A phenylalanine sits in a loop of this target, a Streptomyces protein of the nitroreductase/quinone reductase family, offering an aromatic ring among polar neighbours. The rest of the site includes several strands and a proline-valine pair leading into a helix.

Target sequence, possibly one domain of the protein: MLIATVVLTTTGHRTGLTRNTPVCAHLGPDGSRLIVASNFGKTHHPAWSTNLLHTPNATITTGSSTIPVTAHLLTDQQKERHRDRILAALPVYDTYVARAQREIRVFHLTPQLQLLNH

Starting design, a 65-residue minibinder: MSEPEKMIIKLVKEGEKENKTVEEVADEFRKYVNKNHPEEENYAEALLSQYLSWYAKLLKKKASQ

The binder meets that phenylalanine, F40, and the surrounding site with its second and third helices. All structures and outcomes here come from computational prediction, and none has been measured in the lab. Each trial is built on the best design so far and compared with it.

Trial 1 is D27E+E45A+Q50E. Binder D27 forms a salt bridge with target R99, E45 hydrogen-bonds to the target's S38 and the backbone of its N39 and F40, and Q50 hydrogen-bonds to target T5. Predicted affinity falls steeply. The model cannot place the variant with confidence. Stripping the loop of its hydrogen-bond partner may contribute, but the three effects cannot be separated.

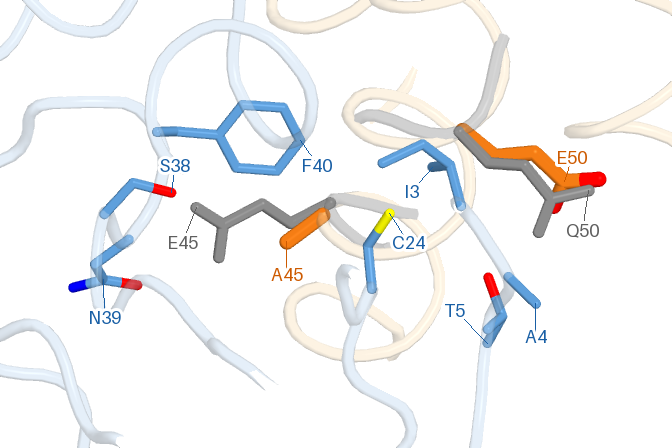
Q50E and E45A laid onto the earlier pose near target T5, S38, N39 and F40, with old side chains gray, new ones orange and target residues blue. These views use one predicted model apiece and draw its polar contacts as dashes; a bond that most other predictions lack is treated as absent in the text.

Trial 2, A44W+L48I+Q50K, replaces two third-helix residues that lie against target F40, along with the glutamine bonded to target T5. The result is a much poorer predicted binder, with no reliable binding arrangement. Tryptophan may be too large for the space alanine occupies beside the ring, although either of the other substitutions could be responsible.

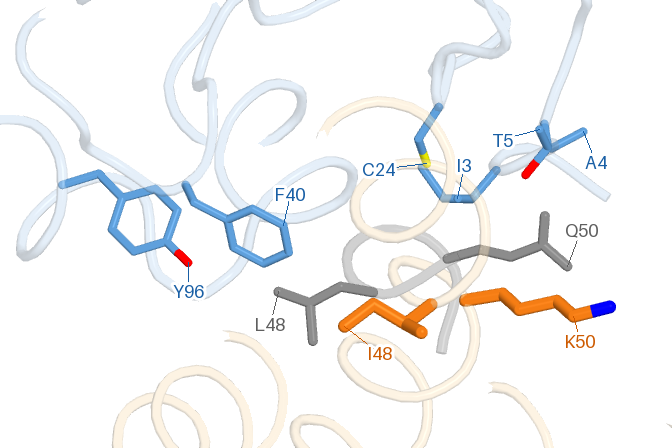
Q50K and L48I, with target T5, C24, F40 and Y96.

Trial 3 is R30M+E45A+L52M. Binder R30 rests on target F40 and K42 and hydrogen-bonds to the F40 backbone, close to the like charge of target R99. E45 bonds to the same loop, and L52 lies on target P91 and V92. By the model, this variant is far less likely to bind. Its placement is uncertain, and the loss of both side chains that bond to the loop's backbone is one possible cause.

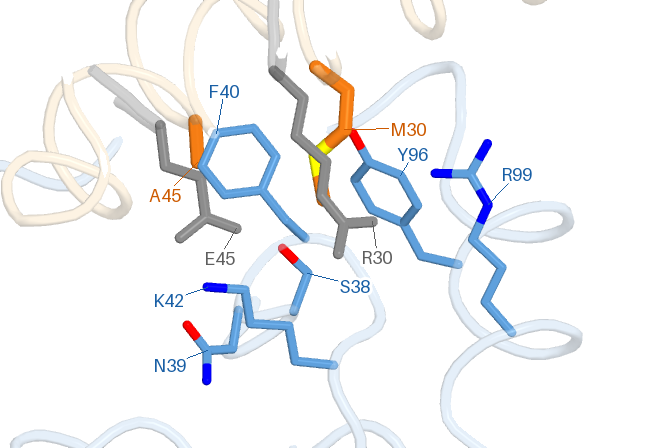
R30M and E45A, with target S38, N39, F40, K42 and R99.

Trial 4 makes E23A+A46F. Binder E23 touches target V92 and T95 and hydrogen-bonds to the latter, while A46 sits against the target's strand residues P22 and V23. Predicted affinity drops sharply, and no dependable complex emerges. A phenyl ring where a methyl group meets the strand could push the third helix away.

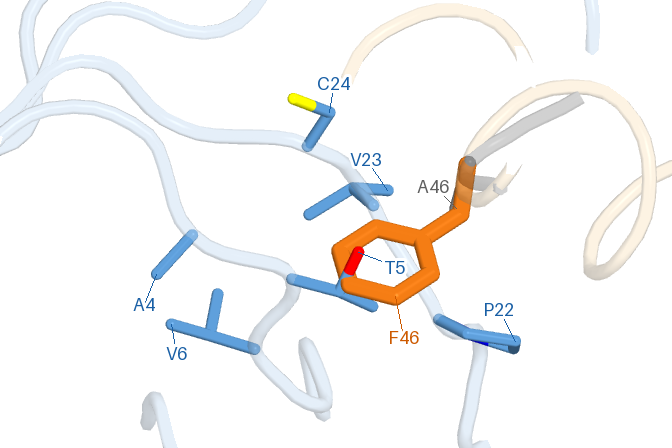
A46F laid onto the earlier pose, with target T5, P22, V23 and C24.

Trial 5 tests V22T, at a second-helix valine that leans on target P91 and V92. The variant is a poorer predicted binder. Threonine only grazes the pair. It has nearly the shape of valine but trades a methyl for a hydroxyl, which probably suits this nonpolar patch less well.

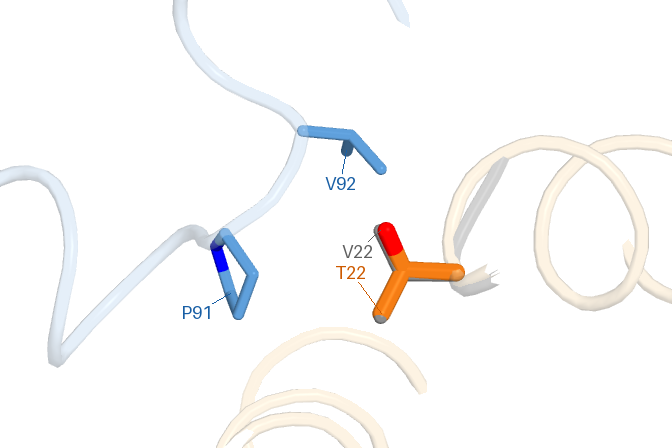
V22T beside target P91 and V92.

Trial 6, A46D, changes only the alanine against target P22 and V23. The model rates binding as far less likely and finds no convincing way to seat the binder. Aspartate adds both bulk and charge, and burying a carboxylate against nonpolar side chains would be costly.

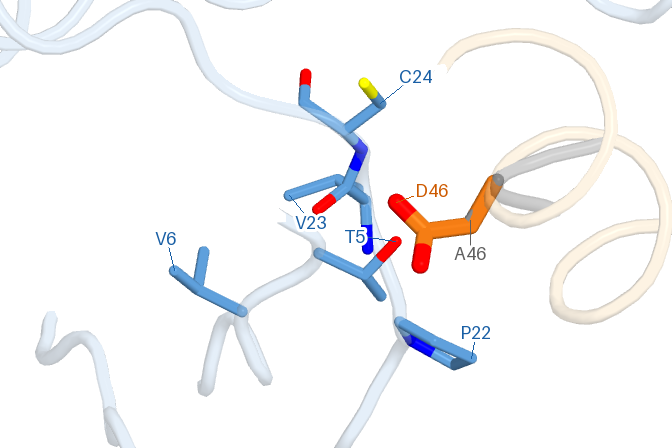
A46D laid onto the earlier pose, with target T5, P22, V23 and C24.

Trial 7 is D27E+F29N+A46D, altering the salt-bridge partner of target R99, a phenylalanine that touches target F40, and the alanine on the strand. Predicted affinity falls a long way, with the binder's position unresolved. A46D does as much alone, so little can be learned about the other two substitutions.

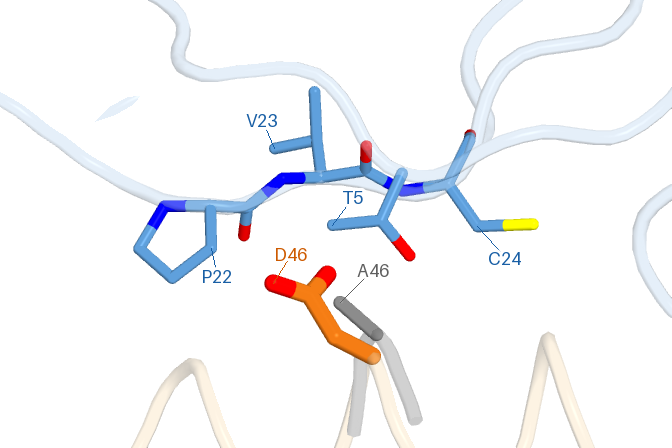
A46D laid onto the earlier pose, facing target P22, V23 and C24.

Trial 8 makes D27A+E41A+S53I. Binder D27 and E41 form salt bridges with target R99 and K42, respectively, and E41 also touches target F40. Binder S53 contacts target I3 and hydrogen-bonds to the backbone of target A88. This is a far poorer predicted binder, without a trustworthy pose. None of the new side chains can make the old polar interactions, and their combined loss may explain the result.

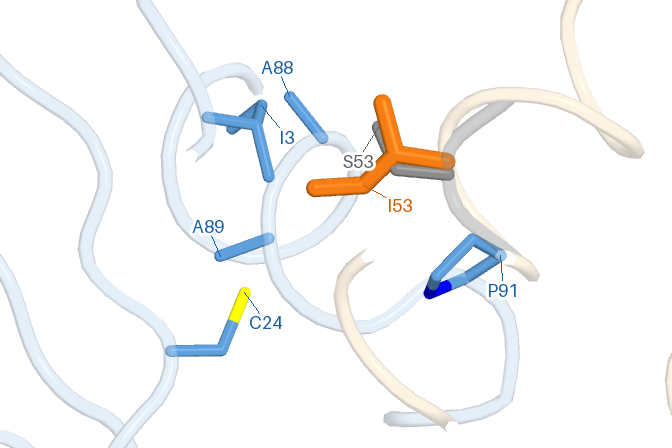
S53I laid onto the earlier pose, with target I3, A88, A89 and P91.

Trial 9, N42I+A46Y, changes binder residues that follow one target strand, N42 on T21 and A46 on P22 and V23. The variant is much less likely to bind, by the model, and cannot be positioned reliably. Every larger residue tried at binder position 46 accompanies a steep predicted loss, which suggests a shortage of room, though only aspartate is tested alone.

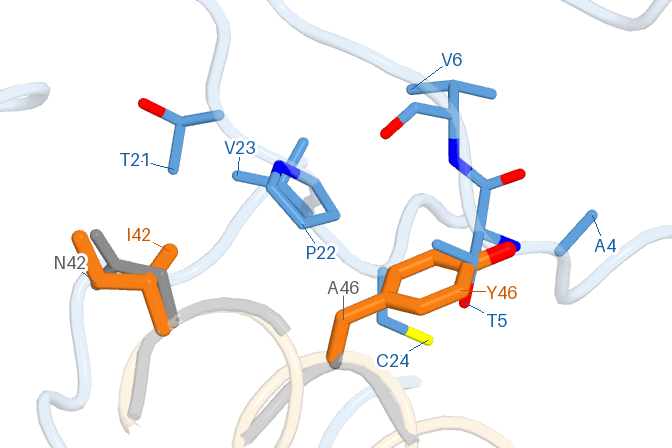
A46Y and N42I laid onto the earlier pose, with target T21, P22, V23 and C24.

Trial 10 is E23A+Y43I. The glutamate contacts target V92 and T95, and the tyrosine lies on target P22. Predicted affinity falls. Binder I43 still meets that proline, and binder N42 and A46 gain contacts with target P22 and T5, respectively, but A23 scarcely reaches its former partners. The lost packing and hydrogen bond at target T95 are a plausible cause. The milder loss here also points toward A46F as the larger problem in trial 4.

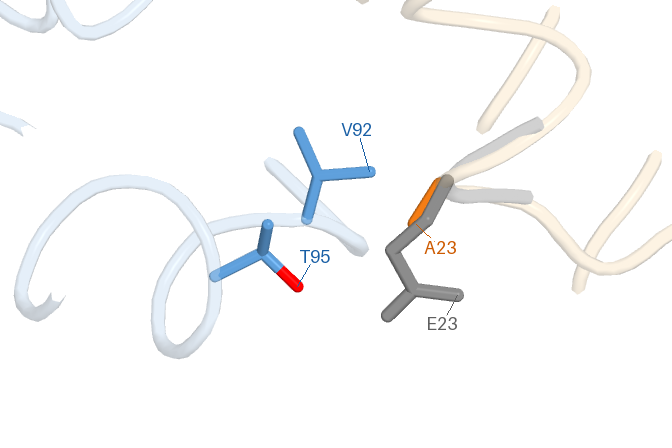
E23A beside target V92 and T95.

Trial 11 combines Y43H+E45A+A56W, at binder residues that touch target P22, the S38 to F40 loop and P91, respectively. It gives a much poorer predicted binder. H43 stays on target P22, and W56 reaches target A88 as well as P91. A45, however, keeps only its contact with target F40, and binder E23 stops packing against target T95. A less well-held loop may be the reason, or the tryptophan may shift the binder.

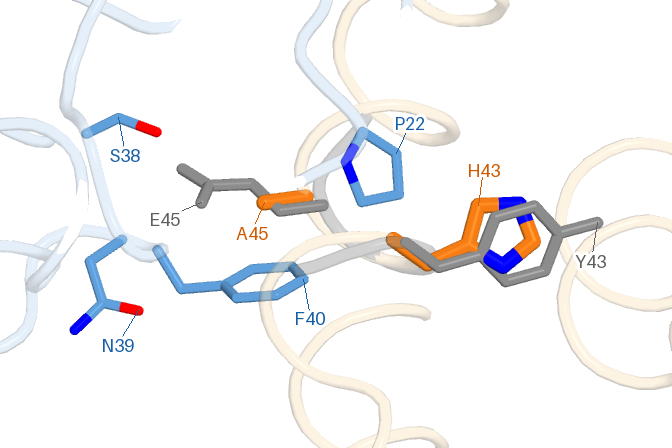
E45A and Y43H, with target P22, S38, N39 and F40.

Trial 12 is E23D+N34M+L52E. Binder E23 contacts target V92 and T95, N34 just brushes target K42, and L52 covers target P91 and V92. Predicted affinity is far lower, and the model settles on no clear arrangement. A charge on the nonpolar proline-valine pair is a likely liability, and the shorter aspartate may not reach target T95.

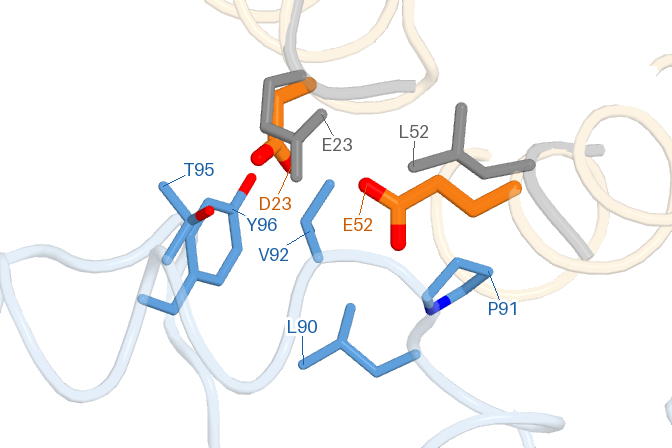
L52E and E23D laid onto the earlier pose, with target P91, V92 and T95.

Trial 13 makes V22T+R30A. The valine touches target P91 and V92, and the arginine lies along target F40 and K42, near R99. Predicted affinity rises, and this becomes the best design so far. T22 again hardly touches the target, A30 keeps a contact with target F40, and binder A26 now meets target V92. Since V22T alone is unfavorable, the gain appears to come from R30A. Removing a positive charge near target R99 probably outweighs the lost backbone hydrogen bond. Both substitutions are carried forward.

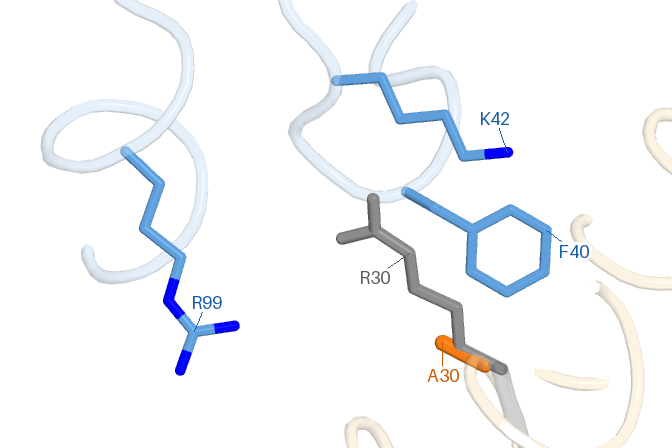
R30A, with target F40, K42 and R99.

Trial 14 tests S49Q, at a third-helix serine that contacts target C24. The variant is a better predicted binder, and the substitution is kept. Glutamine holds that contact and adds hydrogen bonds to target S38 and the backbone of target V36, probably because its longer side chain reaches groups that serine cannot. Binder L48 also picks up target Y96. The gain comes even though binder E45 loses its bonds to the loop's backbone and A46 loses contact with target P22.

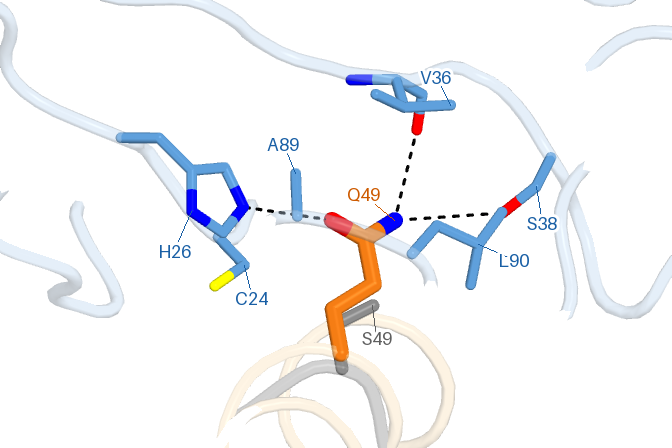
S49Q, with target C24, V36, S38 and L90.

Trial 15 is N34D+E45V+Q50Y. In the best design so far, N34 hydrogen-bonds to target K42, E45 bonds to target S38 and rests on N39 and F40, and Q50 bonds to target T5. By the model, the variant is more likely to bind, and all three substitutions are kept. D34 forms a salt bridge with target K42, V45 lies against target N39 and F40, and Y50 rests on target I3. Binder V33 gains target F40 and Q49 gains target L90, while the binder's T22, E41 and L48 lose packing against target P91, K42 and Y96, respectively.

No one substitution can be credited, but the glutamate at binder position 45 is evidently replaceable in this setting. Valine may cover the loop better than the alanine of earlier trials, and binder Q49 now supplies a hydrogen bond to target S38.

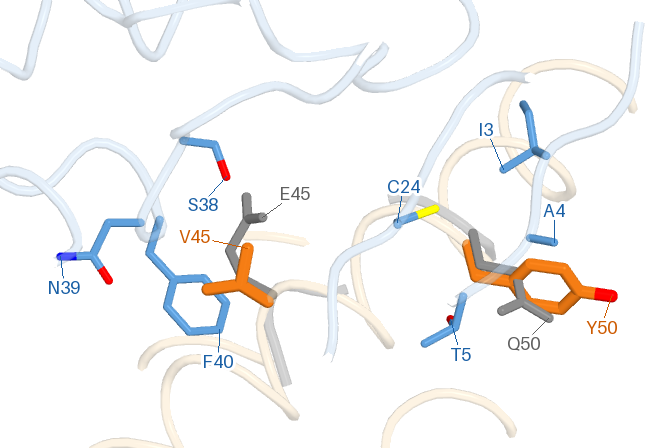
E45V and Q50Y, with target I3, T5, S38, N39 and F40.

Trial 16, Y43M, replaces the tyrosine on target P22. Predicted affinity is essentially unchanged, and the tyrosine stays. Methionine touches the same proline, as isoleucine and histidine do in earlier trials, so this contact does not seem to need an aromatic ring.

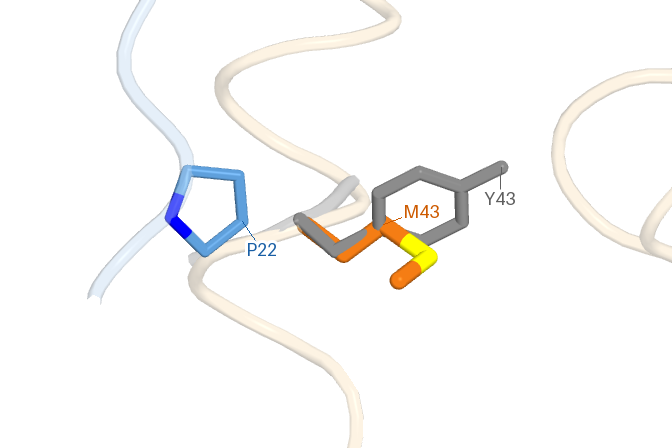
Y43M beside target P22.

The best design overall is that of trial 15, carrying V22T+R30A+N34D+E45V+S49Q+Q50Y. It is a far better predicted binder than the start, and its interface is modelled with confidence.

Its sequence: MSEPEKMIIKLVKEGEKENKTTEEVADEFAKYVDKNHPEEENYAVALLQYYLSWYAKLLKKKASQ

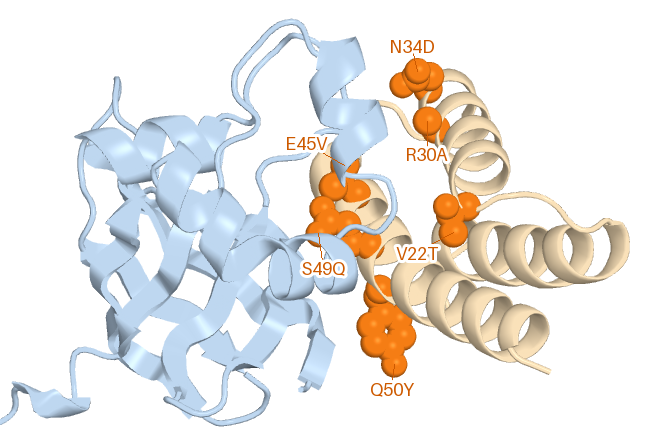
The whole final complex, with the target pale blue, the binder pale orange and the side chains that differ from the start as orange spheres.

The predictions favor a largely nonpolar cradle for target F40, made here by binder F29, A30, V33, A44, V45 and L48. Around it they favor acids facing the target's positive charges, with binder D27 at target R99 and binder D34 and E41 at target K42. Arginine at binder position 30 is best avoided. The clearest single gain is glutamine at position 49, long enough to hydrogen-bond to target S38 while lying against C24.

Along the target's strands, the model prefers a small, uncharged residue at binder position 46, accepts methionine or tyrosine at 43, and accommodates tyrosine at 50 against target I3. Target P91 and V92 suit nonpolar partners such as binder A26, L52 and A56, with the long side chain of E23 reaching target T95. Valine at binder position 22 is preferred to threonine in the only direct comparison, even though the best design carries threonine. Charge or bulk at position 46 is the clearest thing to avoid. Tryptophan at 44, alanine at 45 and an acid at 52 also appear only in much poorer predicted binders, though always alongside other substitutions.